A minibinder against an archaeal tRNA methyltransferase

The target was an archaeal tRNA (cytidine(56)-2'-O)-methyltransferase: MVVEVLRLGHRGDRDKRISTHVALTARALGADKIIFTTEDEHVENSVKKVVESWGGNFEFVVEKHWRKYIREFKKRGIVVHLTMYGANINEIMPEIREISRDKDILVIVGAEKVPKEVYELADYNVSVGNQPHSEVAALAIFLDRLFEGKTLYRDFEDAKIKIVPSKDGKVVIREKQNK

The starting binder had 76 residues: QIEIEIDPNGEFSEEYLERYSDEFLERLYRGAREQYDRKMRRVEEGGDGSEDDRKIAAILQRLMARIEAILRRRRQ

Folding the sequences together gives this model.
């Protein structure tokens, strides 16, 4: 199973923080790829620095033709659109987990005003509750439910920085560059 | 070369070490030992900050002991 995240509606300086947070949340919680529809060097560099220091093979991709990308993705997987107007995650997640055994998943987040077409292209429109919050929170809860909390224990063997959990301070392992 | 940043009052979860590979645990052990030796040399010299160096050395010693226990068990 490959899990990809597509954020629609990135707008330059307005969205640098939120797009970075979506990408880092996607990486931390088990997604393999983040896809944006516009280029942003600051966001890309921030994500690449995290991957370099914290490890893994997380991909950063810009795909301007997102409608075509979604249609092609549906040939190998399911498309889940996170929207406060969707079906309740508590009710639909068991079905999504069952299907995901044999298929890849594309999670669509972002843009306060997504085109109606996104609802039609998605196989599932899923709400993480019906209260306003953030796309980062929606993504985090969806991924955690999909992976049943297992990604919160993730270790990236190639990481230059690793945290050993501690109750009363920090324990940080840093691997220095060799010659 | 591994450097370990530890608060002097830190306590770590030993169960998280179980998730690391033998190769990484061996590198971590060597880094901890080198750092422990440096801390203990400072303690023996009697400079200011010896109390924190003693606390960190004790944490590093527990880390090394836990790594040894994990590696020994995995060879059985």
């Amino acid at each position: 199973m490959v899990v990809e995240v597509l954020r629609l509606g990135h707008r330059g300086d307005r969205d640098k923080r939120i797009s970075t947070h979506v990408a880092l949340t996607a990486r931390a919680l088990g997604a393999d790829k983040i896809i944006f529809t516009t280029e942003d060097e600051h966001v890309e560099n921030s994500v690449k620095k995290v991957v370099e220091s914290w490890g893994g093979n997380f991909e950063f991709v810009v795909e301007k033709h997102w409608r075509k990308y979604i249609r092609e993705f549906k040939k190998r997987g399911i498309v889940v659109h996170l929207t406060m107007y969707g079906a309740n995650i508590n009710e639909i997640m068991p079905e999504i987990r069952e299907i995901s055994r044999d298929k890849d998943i594309l999670v669509i987040v972002g843009a306060e005003k997504v085109p109606k077409e996104v609802y039609e292209l998605a196989d599932y429109n899923v709400s993480v509750g019906n209260q306003p919050h953030s796309e980062v929170a929606a993504l985090a809860i969806f991924l955690d439910r999909l992976f049943e909390g297992k990604t919160l224990y993730r270790d990236f063997e190639d990481a230059k920085i690793k945290i050993v959990p501690s109750k009363d301070g920090k324990v940080v392992i840093r691997e220095k560059q060799n010659k | 070369q591994i450097e370990i940043e530890i608060d002097p009052n830190g306590e770590f979860s030993e169960e998280y070490l179980e998730r690391y590979s033998d190769e990484f645990l061996e590198r971590l052990y060597r880094g901890a030992r080198e750092q422990y030796d440096r801390k203990m040399r400072r303690v023996e010299e009697g400079g200011d900050g010896s109390e924190d160096d003693r606390k960190i050395a004790a944490i590093l010693q527990r880390l090394m002991a836990r790594i040894e226990a994990i590696l020994r068990r995995r060879r059985q």

The site lay near the target's C-terminus, where two strands flanked a loop running from P165 to K170. The binder's first strand paired with the target's second, and the binder's following loop and helices lay against the neighbouring surface. Residues numbered 153 and above belong to the target, and the rest to the binder.

Every structure and outcome here was predicted by computer, and none was measured. Each mutant was built on and compared with the best design so far, called the reference.

1. Swapping in Y16→F left a binder predicted to be stronger, and it became the reference. In the first helix, Y16 had rested on the target's P165. F16 also reached V164 and I173, so dropping the hydroxyl perhaps let the ring settle among these nonpolar residues.

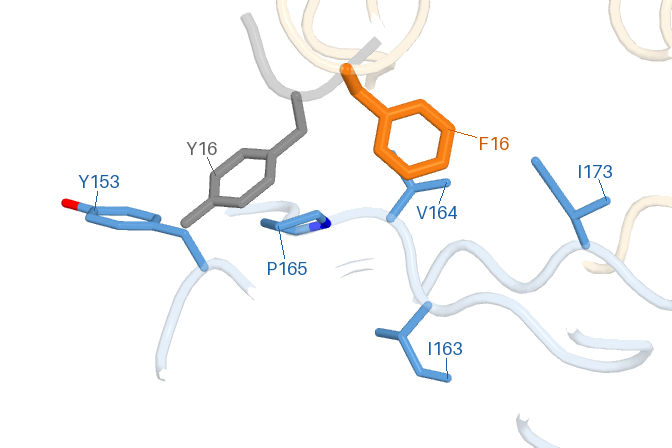
Y16→F near target V164, P165 and I173, with the old side chain gray, the new one orange and the target blue. In every panel, a dashed line is a polar contact in that particular model; the text goes by what most predictions agree on, which may be fewer bonds.

2. E11→N improved predicted affinity and was carried forward. E11, in the binder's loop, had hydrogen-bonded through its backbone to S166, with its charge close to the like-charged D168. Neutral N11 kept that bond, hydrogen-bonded to D168, and added backbone bonds with K167 and D168. The closer fit between the loops may have been what helped.

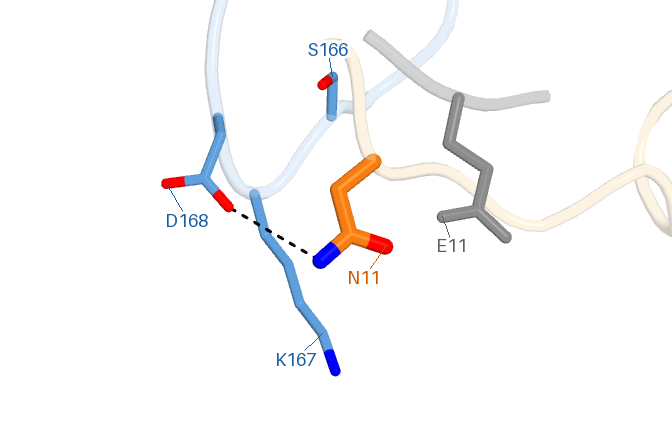
E11→N beside target S166, K167 and D168.

3. The modelled interface for E3→N/F12→L/R27→F was likely far worse than the reference's, and the mutant was dropped. E3 had paired its backbone with R174, F12 had lain against V164, S166 and V171, and R27 had formed a salt bridge with E175. No reliable placement emerged, and no single swap could be blamed.

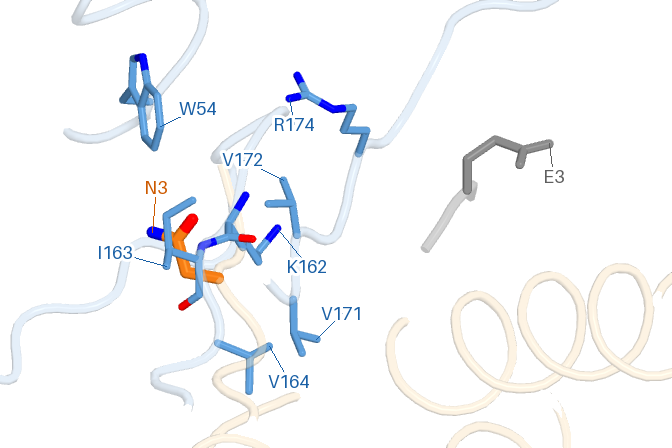
E3→N laid onto the reference's pose, near target V172 and R174.

4. In terms of predicted binding, E5→K/F12→M/F24→V was a large step backward and was discarded. The model could not place it with confidence. E5 had made salt bridges with K170 and R174, which a lysine might repel, and valine offered less surface than F24 had laid against E157 and K162. F12 changed too, so the cause stayed open.

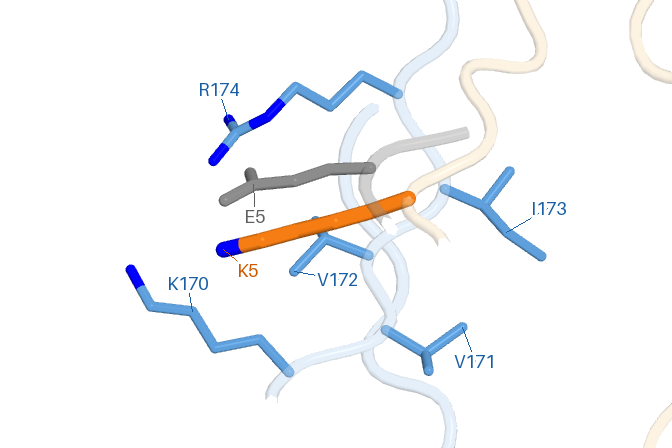
E5→K laid onto the reference's pose, near target K170 and R174.

5. Swapping in N11→Y left a binder expected to be much weaker, so N11 stayed. Tyrosine kept the backbone bond to S166 but lost asparagine's hydrogen bonds and packing with K167 and D168. A bulky ring apparently did not suit this tight meeting of loops.

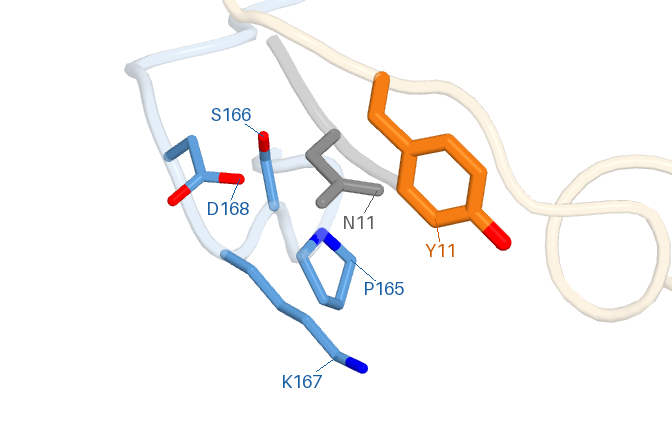
N11→Y beside target S166, K167 and D168.

6. F12→Q sharply weakened predicted affinity and was rejected. The ring had covered V164, S166 and V171, and with glutamine the binder found no dependable position. This lone swap suggested that the two valines needed a nonpolar partner.

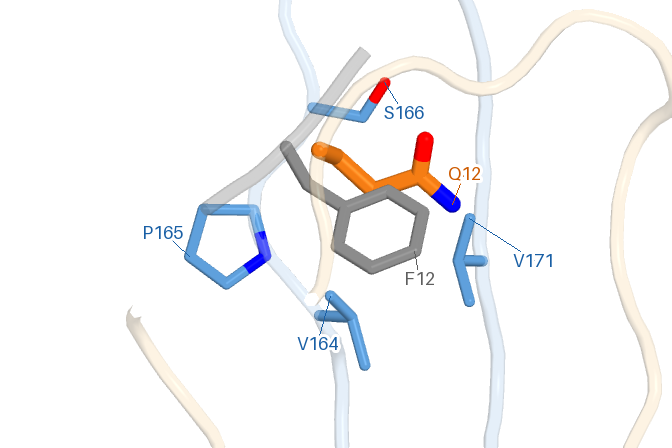
F12→Q near target V164, S166 and V171.

7. The modelled interface for G10→A/N11→E/S13→D was likely better than the reference's, and this mutant took its place. A10, like the glycine, only grazed the target's loop, and neither serine nor aspartate at 13 held a steady contact. E11 lost the side-chain bond to D168 but kept the backbone bonds, so glutamate could fit here after all. D7 regained a hydrogen bond to K170's backbone. These small shifts did not clearly explain the gain.

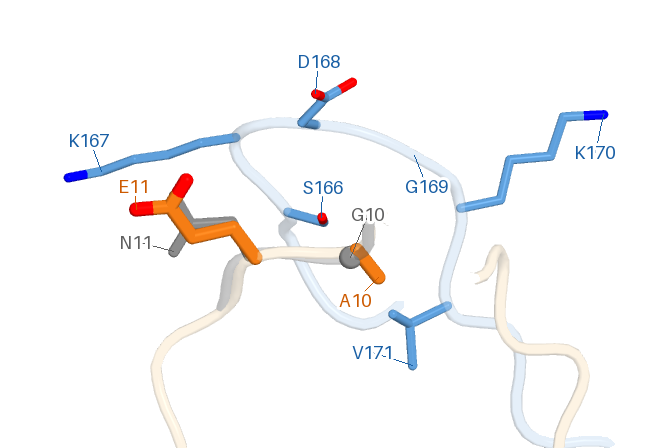
N11→E and G10→A along the target loop from S166 to V171.

8. In terms of predicted binding, Q1→G/E11→N was neither a gain nor a loss, and the reference stood. Glycine kept the backbone bond to K176, which needed no side chain. N11 recovered its contacts with D168 to no evident benefit, hinting that the backbone bonds at 11 mattered more.

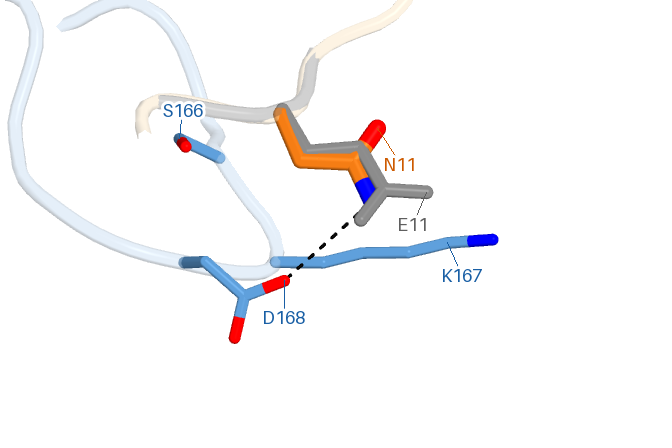
E11→N with target S166, K167 and D168.

9. Swapping in S21→Q/L28→H left a binder predicted to be far weaker, and it was set aside. S21 had held E157 through both backbone and hydroxyl, while L28, in the second helix, had rested on I173. The mutant's placement was uncertain. Either lengthening the serine or putting polar histidine against isoleucine could have been responsible.

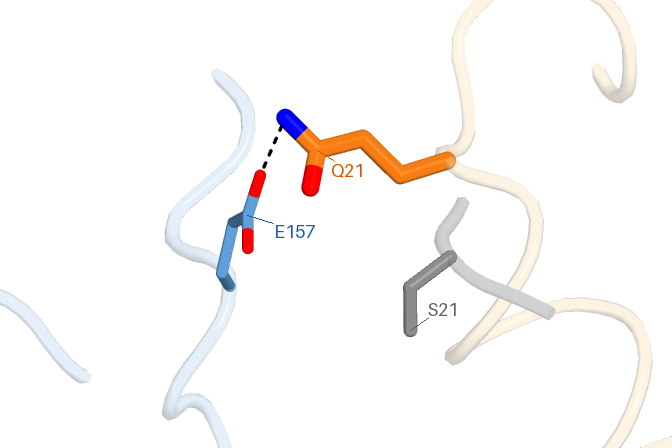
S21→Q beside target E157.

10. R19→Y weakened predicted affinity, so arginine remained. In this reference, R19 reached from the first helix to form a salt bridge with D155. Tyrosine made no lasting contact, and neighbouring Y20 lost its hold on D155 and E157. This acidic stretch seemed to favor a long, positive side chain.

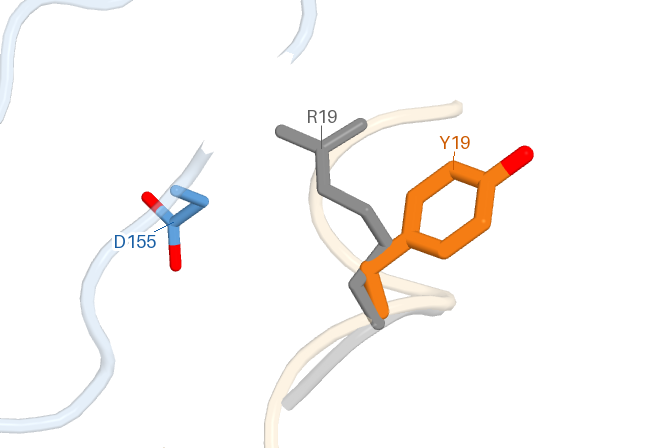
R19→Y near target D155.

11. The modelled interface for E11→N/F12→M was likely better than the reference's, and both swaps were adopted. N11 kept backbone bonds to S166 and K167 but not D168. M12 retained only V164 of the ring's partners, and F16 withdrew from V164 and I173. Meanwhile, I2 gained I173, A10 met G169, and D13 formed a backbone bond with P165. Flexible, nonpolar methionine may have let the loop reseat, though it was not tested alone.

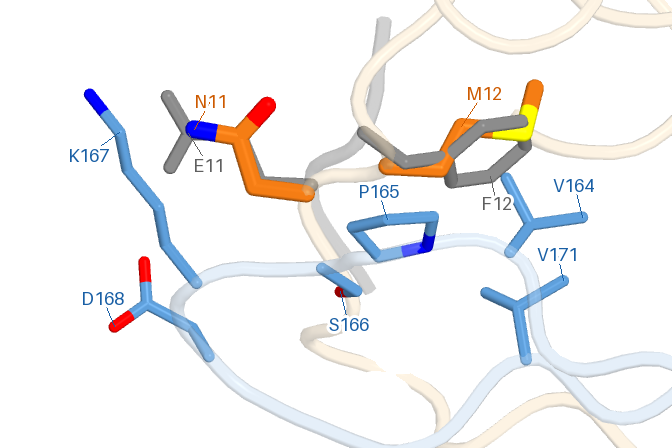
E11→N and F12→M near target V164, S166, K167 and V171.

12. In terms of predicted binding, F16→Y/Y20→F was level with the reference and was not kept. Either ring at 16 lay on P165. F20 kept tyrosine's contacts with D155 and K162 and added V164 and I173, but the extra packing brought no net benefit.

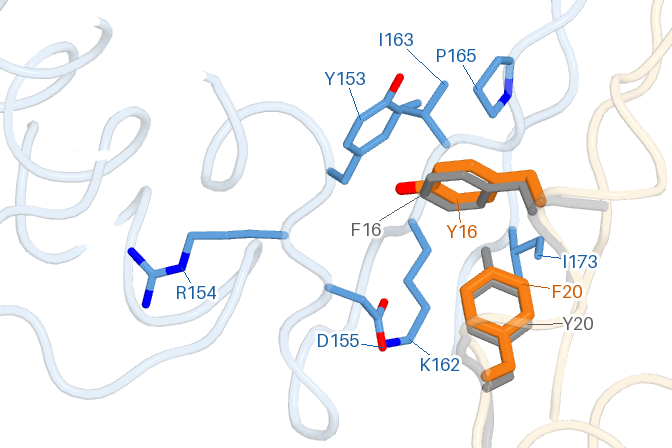
Y20→F and F16→Y near target D155, K162, P165 and I173.

13. Swapping in E5→I/D13→S left a binder expected to be weaker, and neither swap was retained. I5 preserved the backbone pairing with V172 but traded both salt bridges for packing against V172 and R174. S13 lost aspartate's backbone bond and packing with P165, and F16 also left that proline. Either set of losses might have accounted for the decline.

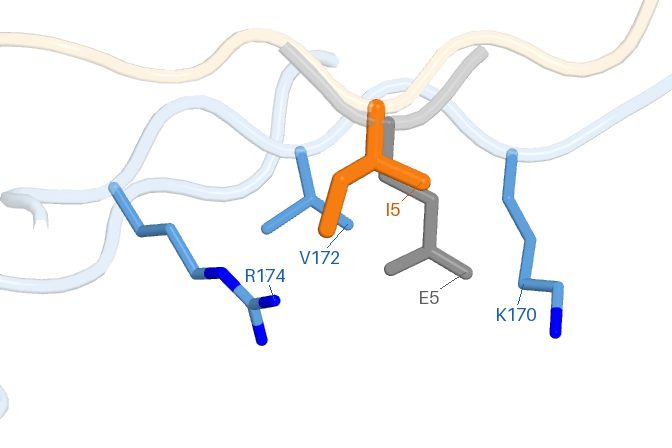
E5→I near target K170, V172 and R174.

14. F16→Y alone left predicted affinity as it was, and F16 stayed. Both rings packed only against P165. Phenylalanine's earlier advantage thus seemed to depend on context, perhaps on the contacts with V164 and I173 that it had since lost.

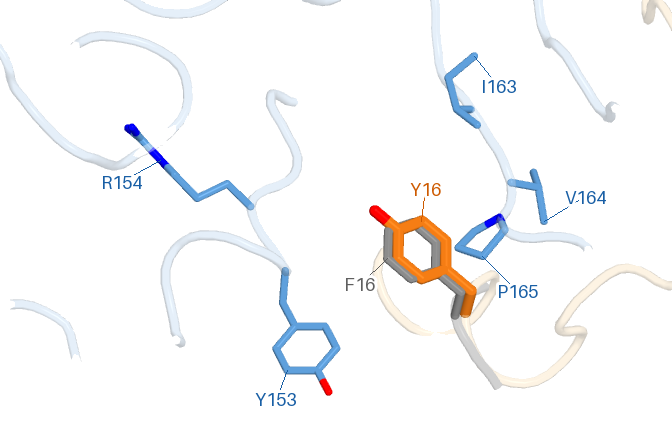
F16→Y near target V164 and P165.

15. The modelled interface for E5→S/D7→E/N9→D was likely equal to the reference's, which was retained. S5 gave up the salt bridges but hydrogen-bonded to R174 and still paired with V172. E7 reproduced aspartate's contacts with G169 and K170, while residue 9 still only brushed the target's loop. The salt bridges therefore looked dispensable here, although new contacts from N11 and M12 may have compensated.

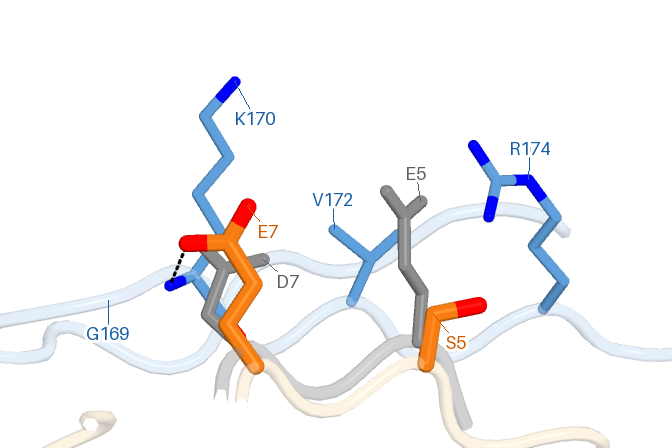
E5→S and D7→E near target G169, K170, V172 and R174.

16. In terms of predicted binding, Y20→F/V43→A/S50→A was neither better nor worse, and the reference was unchanged. F20 again added packing against V164 and I173 without a payoff. Positions 43 and 50, in the second and third helices, had no steady contact with the target before or after.

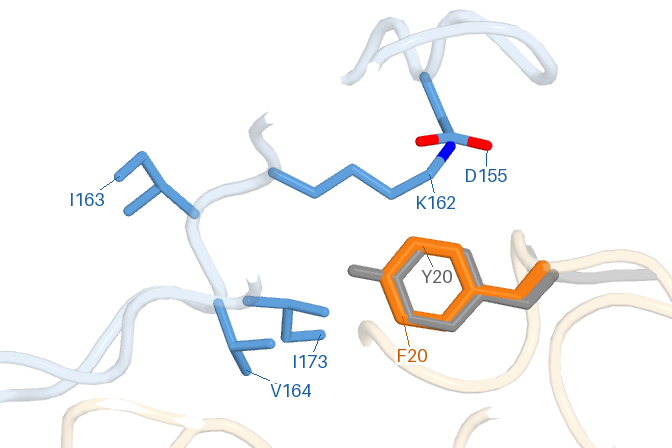
Y20→F near target D155, K162, V164 and I173.

The best design overall was mutant 11, which carried G10→A/E11→N/F12→M/S13→D/Y16→F relative to the start. It was predicted to bind far better than the starting binder, with a confidently modelled interface.

Its sequence was: QIEIEIDPNANMDEEFLERYSDEFLERLYRGAREQYDRKMRRVEEGGDGSEDDRKIAAILQRLMARIEAILRRRRQ

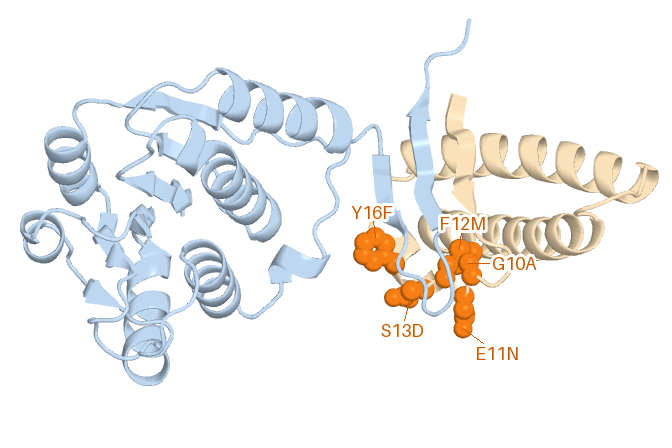
The final complex, with the target pale blue, the binder pale orange, and side chains that differ from the start as orange spheres.

For this target, the predictions favored a binder anchored by its backbone, with positions 1, 3, 5 and 7 pairing with K176, R174, V172 and K170, and positions 11 and 13 gripping the stretch from P165 to K167. Position 11 accepted asparagine or glutamate, and position 5 glutamate or, with accompanying swaps, serine.

They also favored nonpolar cover for the target's V164, P165 and I173: methionine or phenylalanine at 12 and an aromatic ring at 16, supported by I2, F24 and L28. Position 20 took either aromatic tested. Arginine suited 19, near the acidic D155, while S21 and R27 supplied polar partners for E157 and E175.

The clearest things to avoid were tyrosine at 11 or 19 and glutamine at 12. Lysine or isoleucine at 5, and the swaps at 3, 21, 24, 27 and 28, fared poorly only in combinations, so they remained suspects without individual verdicts.